# Side-chain requirements for a minibinder against a BsuPI-related putative proteinase inhibitor

A protein loop poses a mixed chemical problem: its exposed backbone needs hydrogen-bond partners, its greasy side chains need cover, and its charges need water or a counter-charge. The site examined here, on a BsuPI-related putative proteinase inhibitor from Bacillaceae, was mostly loop and presented all three. All structures and binding effects are computed estimates that would need confirming by experiment.

Target sequence: MKHLGLLLLLFLATACGSTQMNEDDSSKEGETAMGNGWELSAEIDEREETVDWSLTLQNTGEEALRLFFRTSQQVEVVVTAEDGEELYRYSEGMMFTQVLTEKVIQGNESHTWEGNIEKRKLDSGENKVRLSVTASEVNDEAVQEEEMTIYKTVAIE

Starting 72-residue binder: LKEGIHLIAIAYDRKEDKIEALDLPYFSERSLEKVAEKFGFDIEELEDVVDNIEDVSTIENEDVEMVLIRLN

Predicted complex (target, then binder):
Amino acid sequence: MKHLGLLLLLFLATACGSTQMNEDDSSKEGETAMGNGWELSAEIDEREETVDWSLTLQNTGEEALRLFFRTSQQVEVVVTAEDGEELYRYSEGMMFTQVLTEKVIQGNESHTWEGNIEKRKLDSGENKVRLSVTASEVNDEAVQEEEMTIYKTVAIE
Amino acid sequence: LKEGIHLIAIAYDRKEDKIEALDLPYFSERSLEKVAEKFGFDIEELEDVVDNIEDVSTIENEDVEMVLIRLN
């Protein structure tokens, strides 16, 4: 039925439009995420017993970059299996001070967060890694978590 | 223990006469151990309070009064 097929295509096109946003998102293992005056990048390094991660925020402008956090937590890292099971979360079991904090990155400078994940917590095979800066504001403008998020894939034997 | 709930803990230390506010974005068994050790609570009593929390709960001992607030 041409009319039913056309309606399904329009519905799929609407879903594809939303999916296109997700497909153009860092979920494609993008090298960087970008905002006004900043660039975020991540590295994953597989070691013998751990997977080491780093998350670098580069101030790409001349003026200071001010990050505001609602707590002392500044990063979140979540690893999921292919089936969507959460295998690791950085904040799991942690306590943060409930205090507004500010981080200032001077013009053309950067800051790097880093940590490690025990391989035995991960699946053999493909693991999806979501790395985020947990800032609520950048230069007095609200940011959404997805704006400061990088996705990576790591395959573990 | 129901893991992964987001709690805020507000603790009053009677000896120091001070309030400390903590964010626990992903409460787990490790959270139980850390909170119990930090404030001197019986771990089984704390676990029962967290397992039964709806919006707000309290727990105290001789030295500390603590309010737990569930955000999710």

In the starting model, the binder's second strand and the following loop ran along the target. Binder residues Ala21, Asp23 and Tyr26 made backbone-to-backbone hydrogen bonds with target Gln98, Phe96 and Gly93, respectively, while the first helix reached target Glu92, Gly93 and Met95. Each variant was made from, and compared with, the best design so far, called the parent. All swaps were in the binder.

## The second strand and first helix

Introduced together, D23E, L24N and K34M were a large setback for predicted binding. In the parent, Asp23 lay against target Thr71 and Phe96, Leu24 and Lys34 flanked target Met95, and Lys34 hydrogen-bonded to the target's Gly93 backbone. The variant could not be placed reliably. Asparagine offers methionine less nonpolar surface, and methionine cannot replace lysine's hydrogen bond, but no single swap could be blamed.

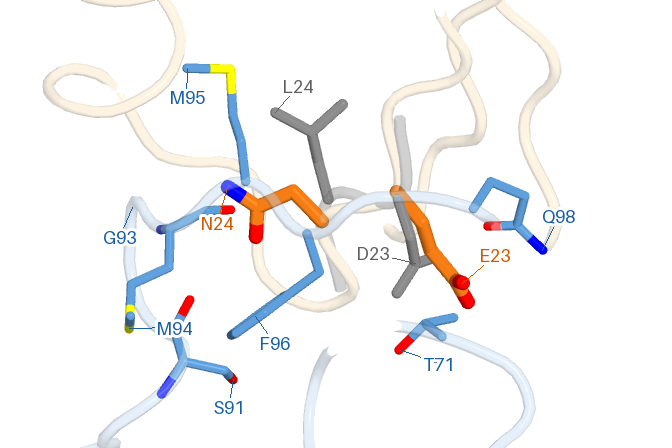
D23E and L24N laid onto the parent's pose near target Thr71, Met95 and Phe96, with old side chains gray, new ones orange and target residues blue. In every panel, a dashed line is a polar contact in that particular model; the description keeps to bonds found in a majority of the models.

R30V, in the first helix, had a neutral influence on predicted binding and was not kept. Arg30 had formed a salt bridge with target Glu92 but also sat near the like-charged target Lys121. Valine touched target Gly93 instead, binder Ser28 lost its hydrogen bond to Glu92, and binder Glu3 came near that acid. The new contact and relief from Lys121 may have offset these costs.

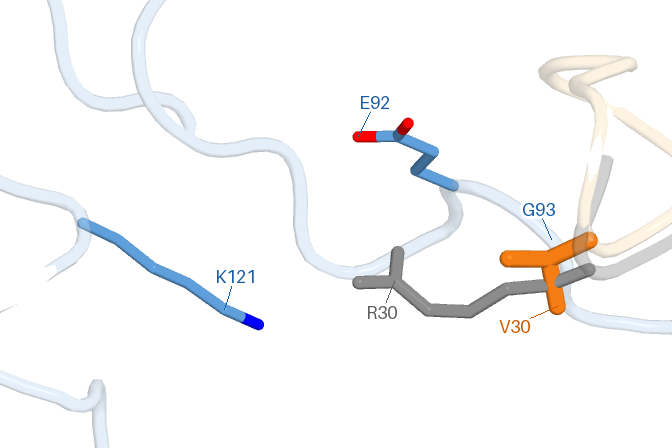
R30V with target Glu92, Gly93 and Lys121.

Benchmarked against the parent, the K38Y variant ranked lower for predicted binding. Lys38 had rested against target Met95, presumably through its hydrocarbon stem, whereas tyrosine found no lasting partner. Binder Arg30 gained contact with target Gly93, but Lys34 lost its hydrogen bond there, suggesting that the ring disturbed the helix's fit.

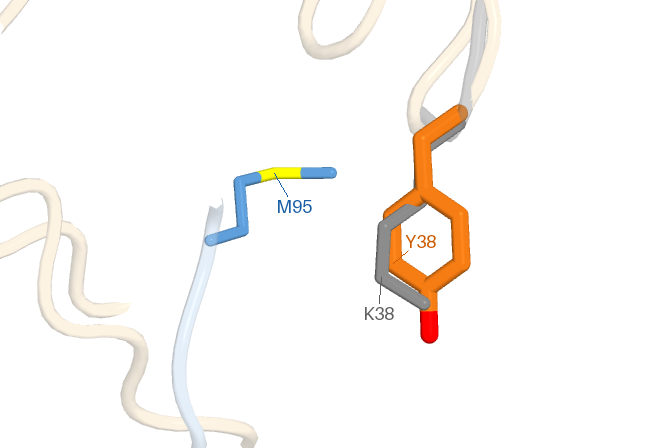
K38Y with target Met95.

## The loop and strand along the target's Arg89 to Gln98

Y26L, in the loop after the second strand, was a major setback for modelled binding. Tyr26 had lain against target Arg89 and Glu92, and with leucine no dependable complex emerged. A flat ring can cover the stems of long charged side chains, which the shorter, branched leucine probably did less well.

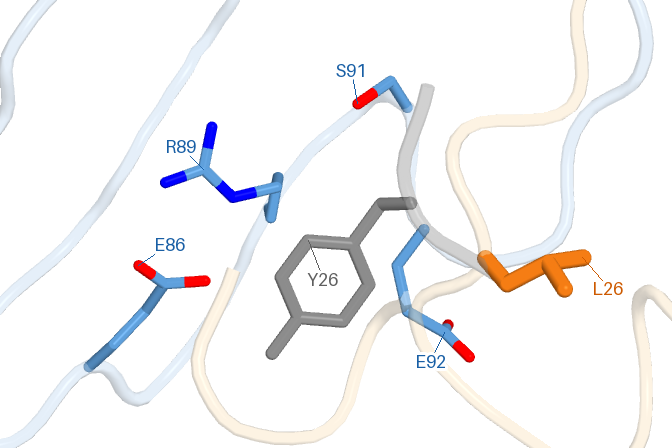
Y26L laid onto the parent's pose, with target Glu86, Arg89, Ser91 and Glu92.

L22F, in the second strand, favored binding in the prediction and gave the new parent. Leu22 had only grazed target Met95, Phe96 and Gln98, whereas phenylalanine settled against Met95 and Thr97. The larger ring apparently filled space that leucine left open, and it suits methionine's polarizable sulfur. The gain came even though binder Asp23 lost its packing against Phe96.

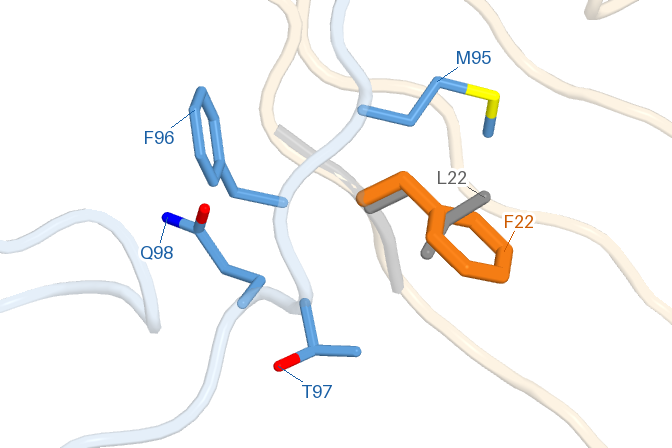
L22F with target Met95, Phe96, Thr97 and Gln98.

A variant combining Y26F, A36S and L71Q ranked higher for predicted binding, and all three swaps were carried forward. Phe26 kept tyrosine's contacts with target Arg89, Glu92 and Gly93. Binder positions 36, in the helix, and 71, in a loop, had no persistent target contact before or after. Binder Ile8 picked up contact with target Gln98, while Lys38 left target Met95. Only Y26F lay at the interface, but this comparison could not assign the credit.

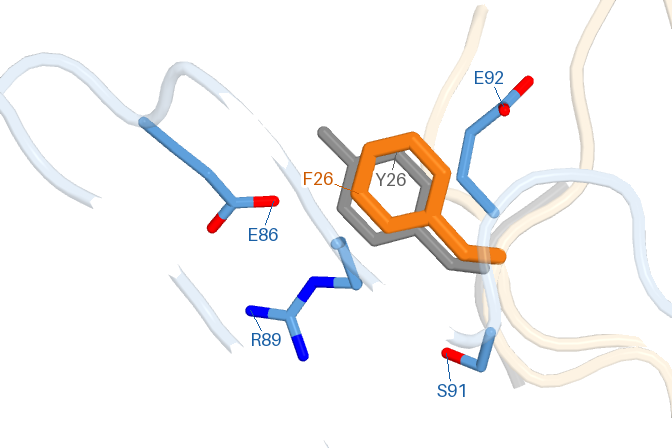
Y26F with target Glu86, Arg89, Ser91 and Glu92.

Introduced into this new parent, A21L, F22Y and R30Q were a setback for computed binding. Leu21 and Tyr22 preserved their predecessors' contacts, but Gln30 exchanged the salt bridge with target Glu92 for contact with Gly93. Binder Ser28 again lost its hydrogen bond, Glu3 again approached Glu92, and Ile8 left target Gln98. Since similar changes around Glu92 had been neutral with R30V, the strand swaps may have contributed.

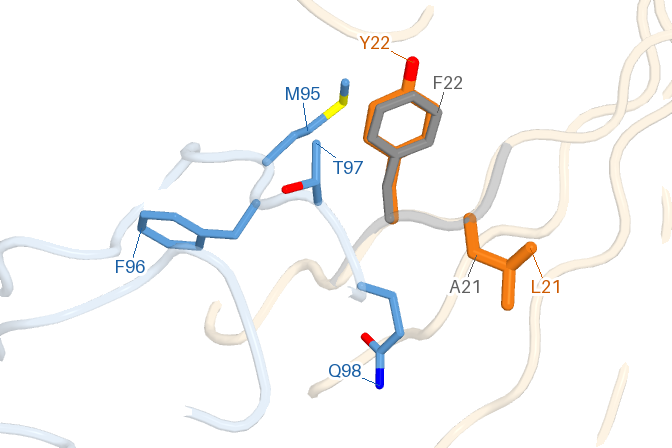
F22Y and A21L with target Met95, Phe96, Thr97 and Gln98.

Together, A21F, F26P and R30K strongly disfavored predicted binding. No credible pose remained to show what became of the parent's contacts with target Gln98, Arg89 and Glu92. Lysine conserved the charge, but phenylalanine added much bulk at position 21. Proline at 26 removed both the aromatic ring and the backbone NH beside target Gly93, making it a plausible but unproven cause.

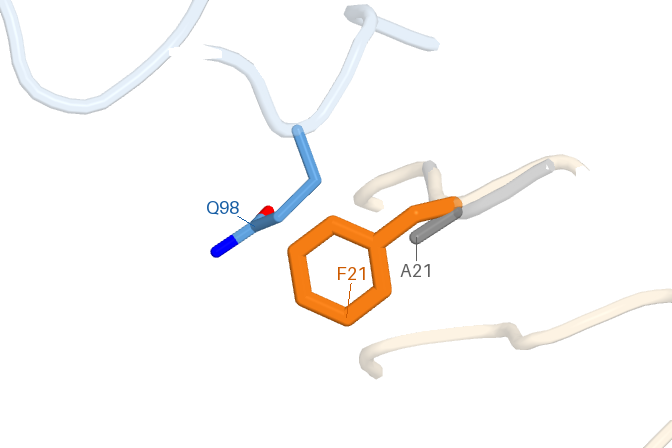
A21F laid onto the parent's pose, with target Gln98.

The A21G variant ranked above the parent for predicted binding and replaced it. Glycine kept the backbone hydrogen bond to target Gln98 while giving up alanine's packing against that residue. The contacts did not explain the gain, though removing the methyl group may have let the two backbones meet more comfortably.

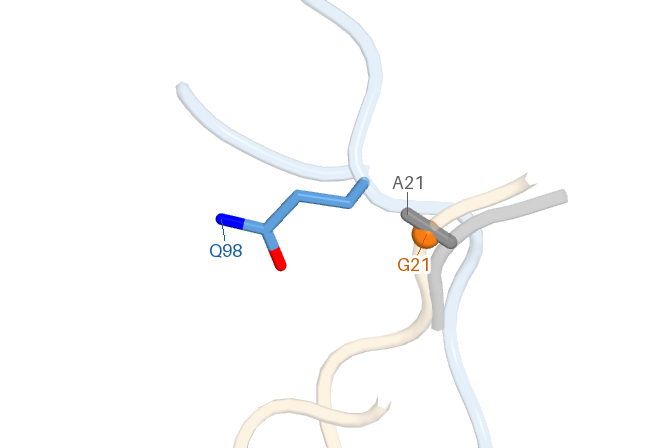
A21G with target Gln98.

## The strand-to-loop segment facing the target's Thr71, Phe96 and Arg89

Introduced as a set, D23E, L24E and F26Y were a severe setback for predicted binding, leaving the binder without a reliable placement. The swaps lengthened the side chain beside target Thr71, put a charge where Leu24 had covered target Met95, and added a hydroxyl to the ring beside target Arg89. Their effects could not be separated.

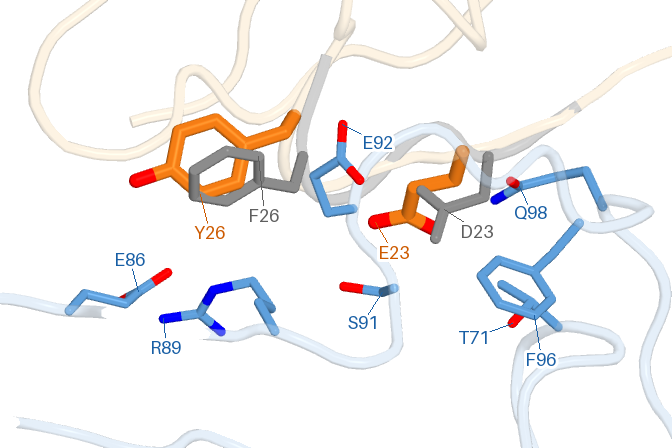
D23E and F26Y laid onto the parent's pose, with target residues including Thr71, Arg89, Glu92 and Phe96.

G21D, D23L and K34M jointly disfavored modelled binding by a wide margin, and the complex was too uncertain to interpret. Aspartate brought charge and bulk next to target Gln98, leucine replaced the carboxylate beside target Thr71, and methionine removed the amine that had bonded to target Gly93. Any of these could have mattered.

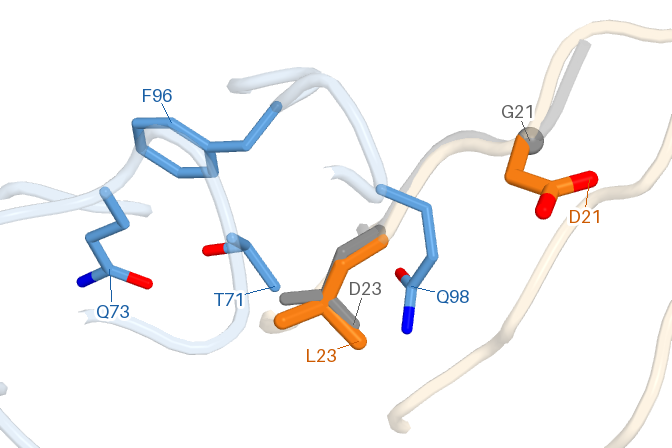
D23L and G21D laid onto the parent's pose, with target Thr71, Gln73, Phe96 and Gln98.

Benchmarked against the parent, F26Y alone ranked far lower for predicted binding. The pose shifted, and the ring left target Arg89, Glu92 and Gly93 for target Val104. Binder Ile8, Phe22 and Pro25 lost contacts with target Gln98, Met95 and Ser91, respectively. Tyrosine had occupied the original site in the starting design, so the hydroxyl's cost apparently depended on the swaps made since.

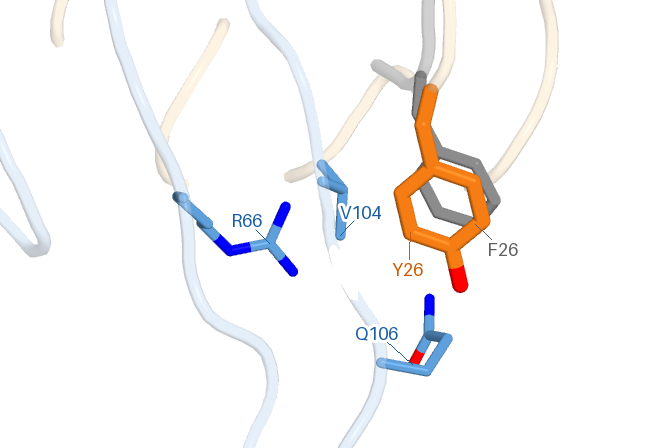
F26Y with the parent laid onto the variant's pose, showing target Arg66, Val104 and Gln106.

D23R was a large setback for computed binding and yielded no trustworthy pose. Asp23 had fitted against target Thr71 while its backbone bonded to target Phe96. Arginine is both much longer and oppositely charged. Since the variants carrying glutamate or leucine here had also fared poorly, albeit with other swaps, a need for a short polar side chain seemed plausible.

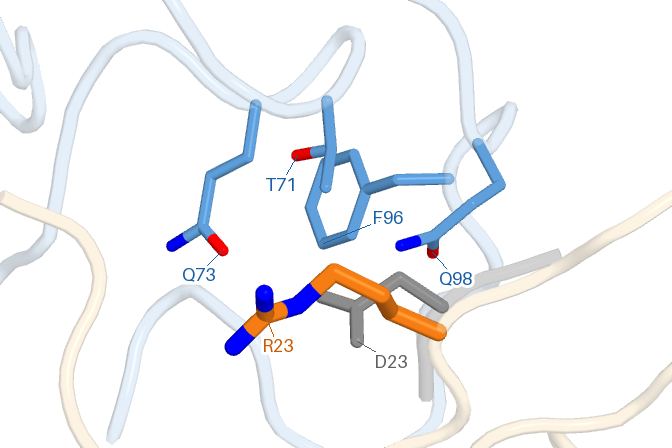
D23R laid onto the parent's pose, with target Thr71, Gln73, Phe96 and Gln98.

P25Y, at the start of the loop, strongly disfavored predicted binding. Pro25 had nestled against target Ser91 and Phe96, and the variant had no well-defined position on the target. Tyrosine may have been too large, and it also lacked proline's restraint on the backbone.

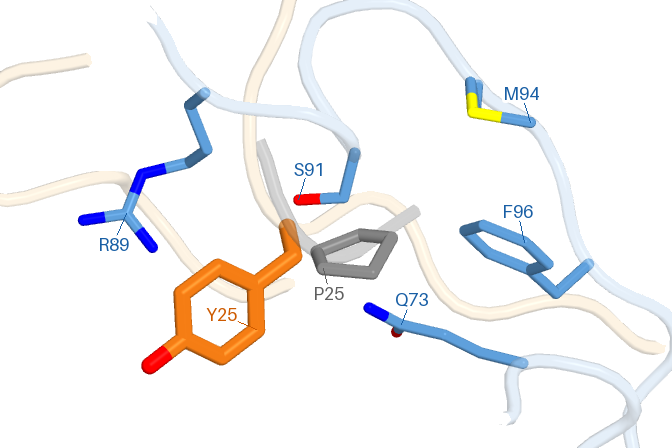
P25Y laid onto the parent's pose, with target Gln73, Arg89, Ser91, Met94 and Phe96.

The P25L variant also ranked far below the parent for predicted binding, again without a dependable model. A smaller nonpolar replacement thus did not substitute for proline against target Ser91 and Phe96. Both results suggested that proline's compact, rigid ring mattered, perhaps by holding the neighboring Phe26 in place.

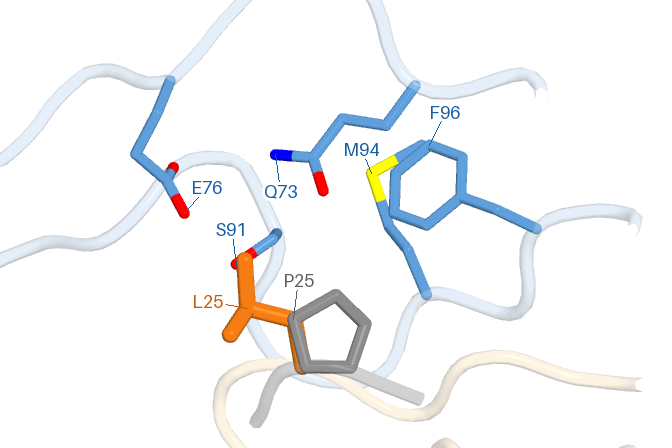
P25L laid onto the parent's pose, with target Gln73, Glu76, Ser91, Met94 and Phe96.

Introduced into the same parent, F26V was a major setback for modelled binding, and no convincing complex formed. Valine is nonpolar but probably too short to span target Arg89 and Glu92 as Phe26 had. Together with the earlier leucine result, this pointed to a need for ring shape as well as hydrophobicity.

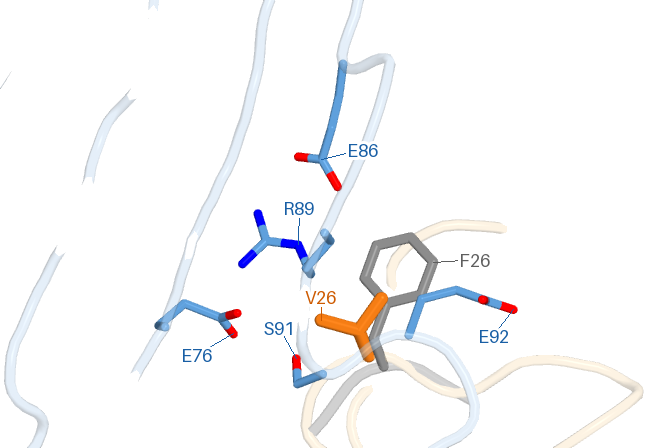
F26V laid onto the parent's pose, with target Glu76, Glu86, Arg89, Ser91 and Glu92.

D23Q, F26K and R30N together strongly disfavored predicted binding and left the pose unresolved. Glutamine lengthened the side chain beside target Thr71, and lysine replaced the ring with a positive charge near target Arg89. Asparagine could not reproduce Arg30's salt bridge with target Glu92 and was probably too short for its hydrogen bond to that residue's backbone. The individual costs remained unknown.

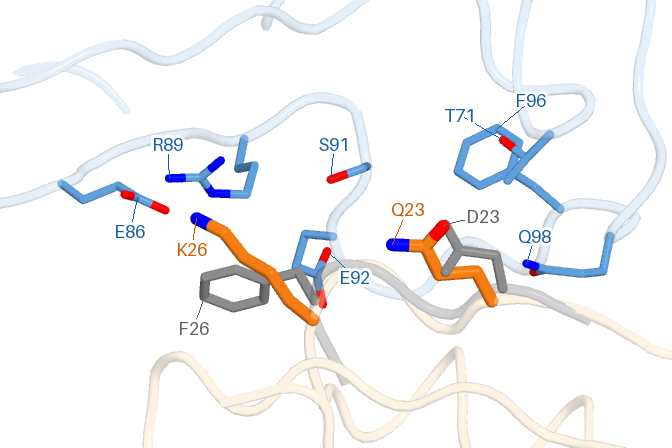
D23Q and F26K laid onto the parent's pose, with target residues including Thr71, Arg89, Glu92 and Phe96.

## The resulting interface

The best design carried A21G, L22F, Y26F, A36S and L71Q. Its predicted binding ranked far above that of the starting design, and its interface was modelled with confidence.

Final sequence: LKEGIHLIAIAYDRKEDKIEGFDLPFFSERSLEKVSEKFGFDIEELEDVVDNIEDVSTIENEDVEMVLIRQN

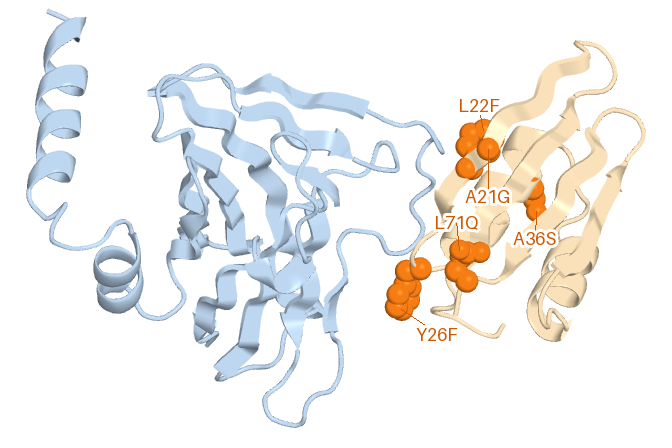
The final complex, with the target pale blue, the binder pale orange and side chains that differ from the start as orange spheres.

The predictions favored a binder whose residues 21 to 26 followed the target's loop, with backbone hydrogen bonds from positions 21, 23 and 26 to target Gln98, Phe96 and Gly93. Along this segment they favored glycine at 21, phenylalanine at 22, the short aspartate at 23, proline at 25, and phenylalanine at 26 against target Arg89 and Glu92. Binder Phe22, Leu24 and Val35 gave target Met95 nonpolar cover.

Polar contacts completed the modelled interface, with binder Ser28 and Arg30 engaging target Glu92 and Lys34 bonding to target Gly93. The salt bridge appeared dispensable, since valine at 30 was neutral in the starting design.

The predictions argued against arginine at 23, tyrosine or leucine at 25, aliphatic side chains at 26, tyrosine at 26 in the final background, and tyrosine at 38. Larger residues at 21, other replacements at 23, polar residues at 24 and methionine at 34 were disfavored only in combination with other swaps, so the case against them was weaker.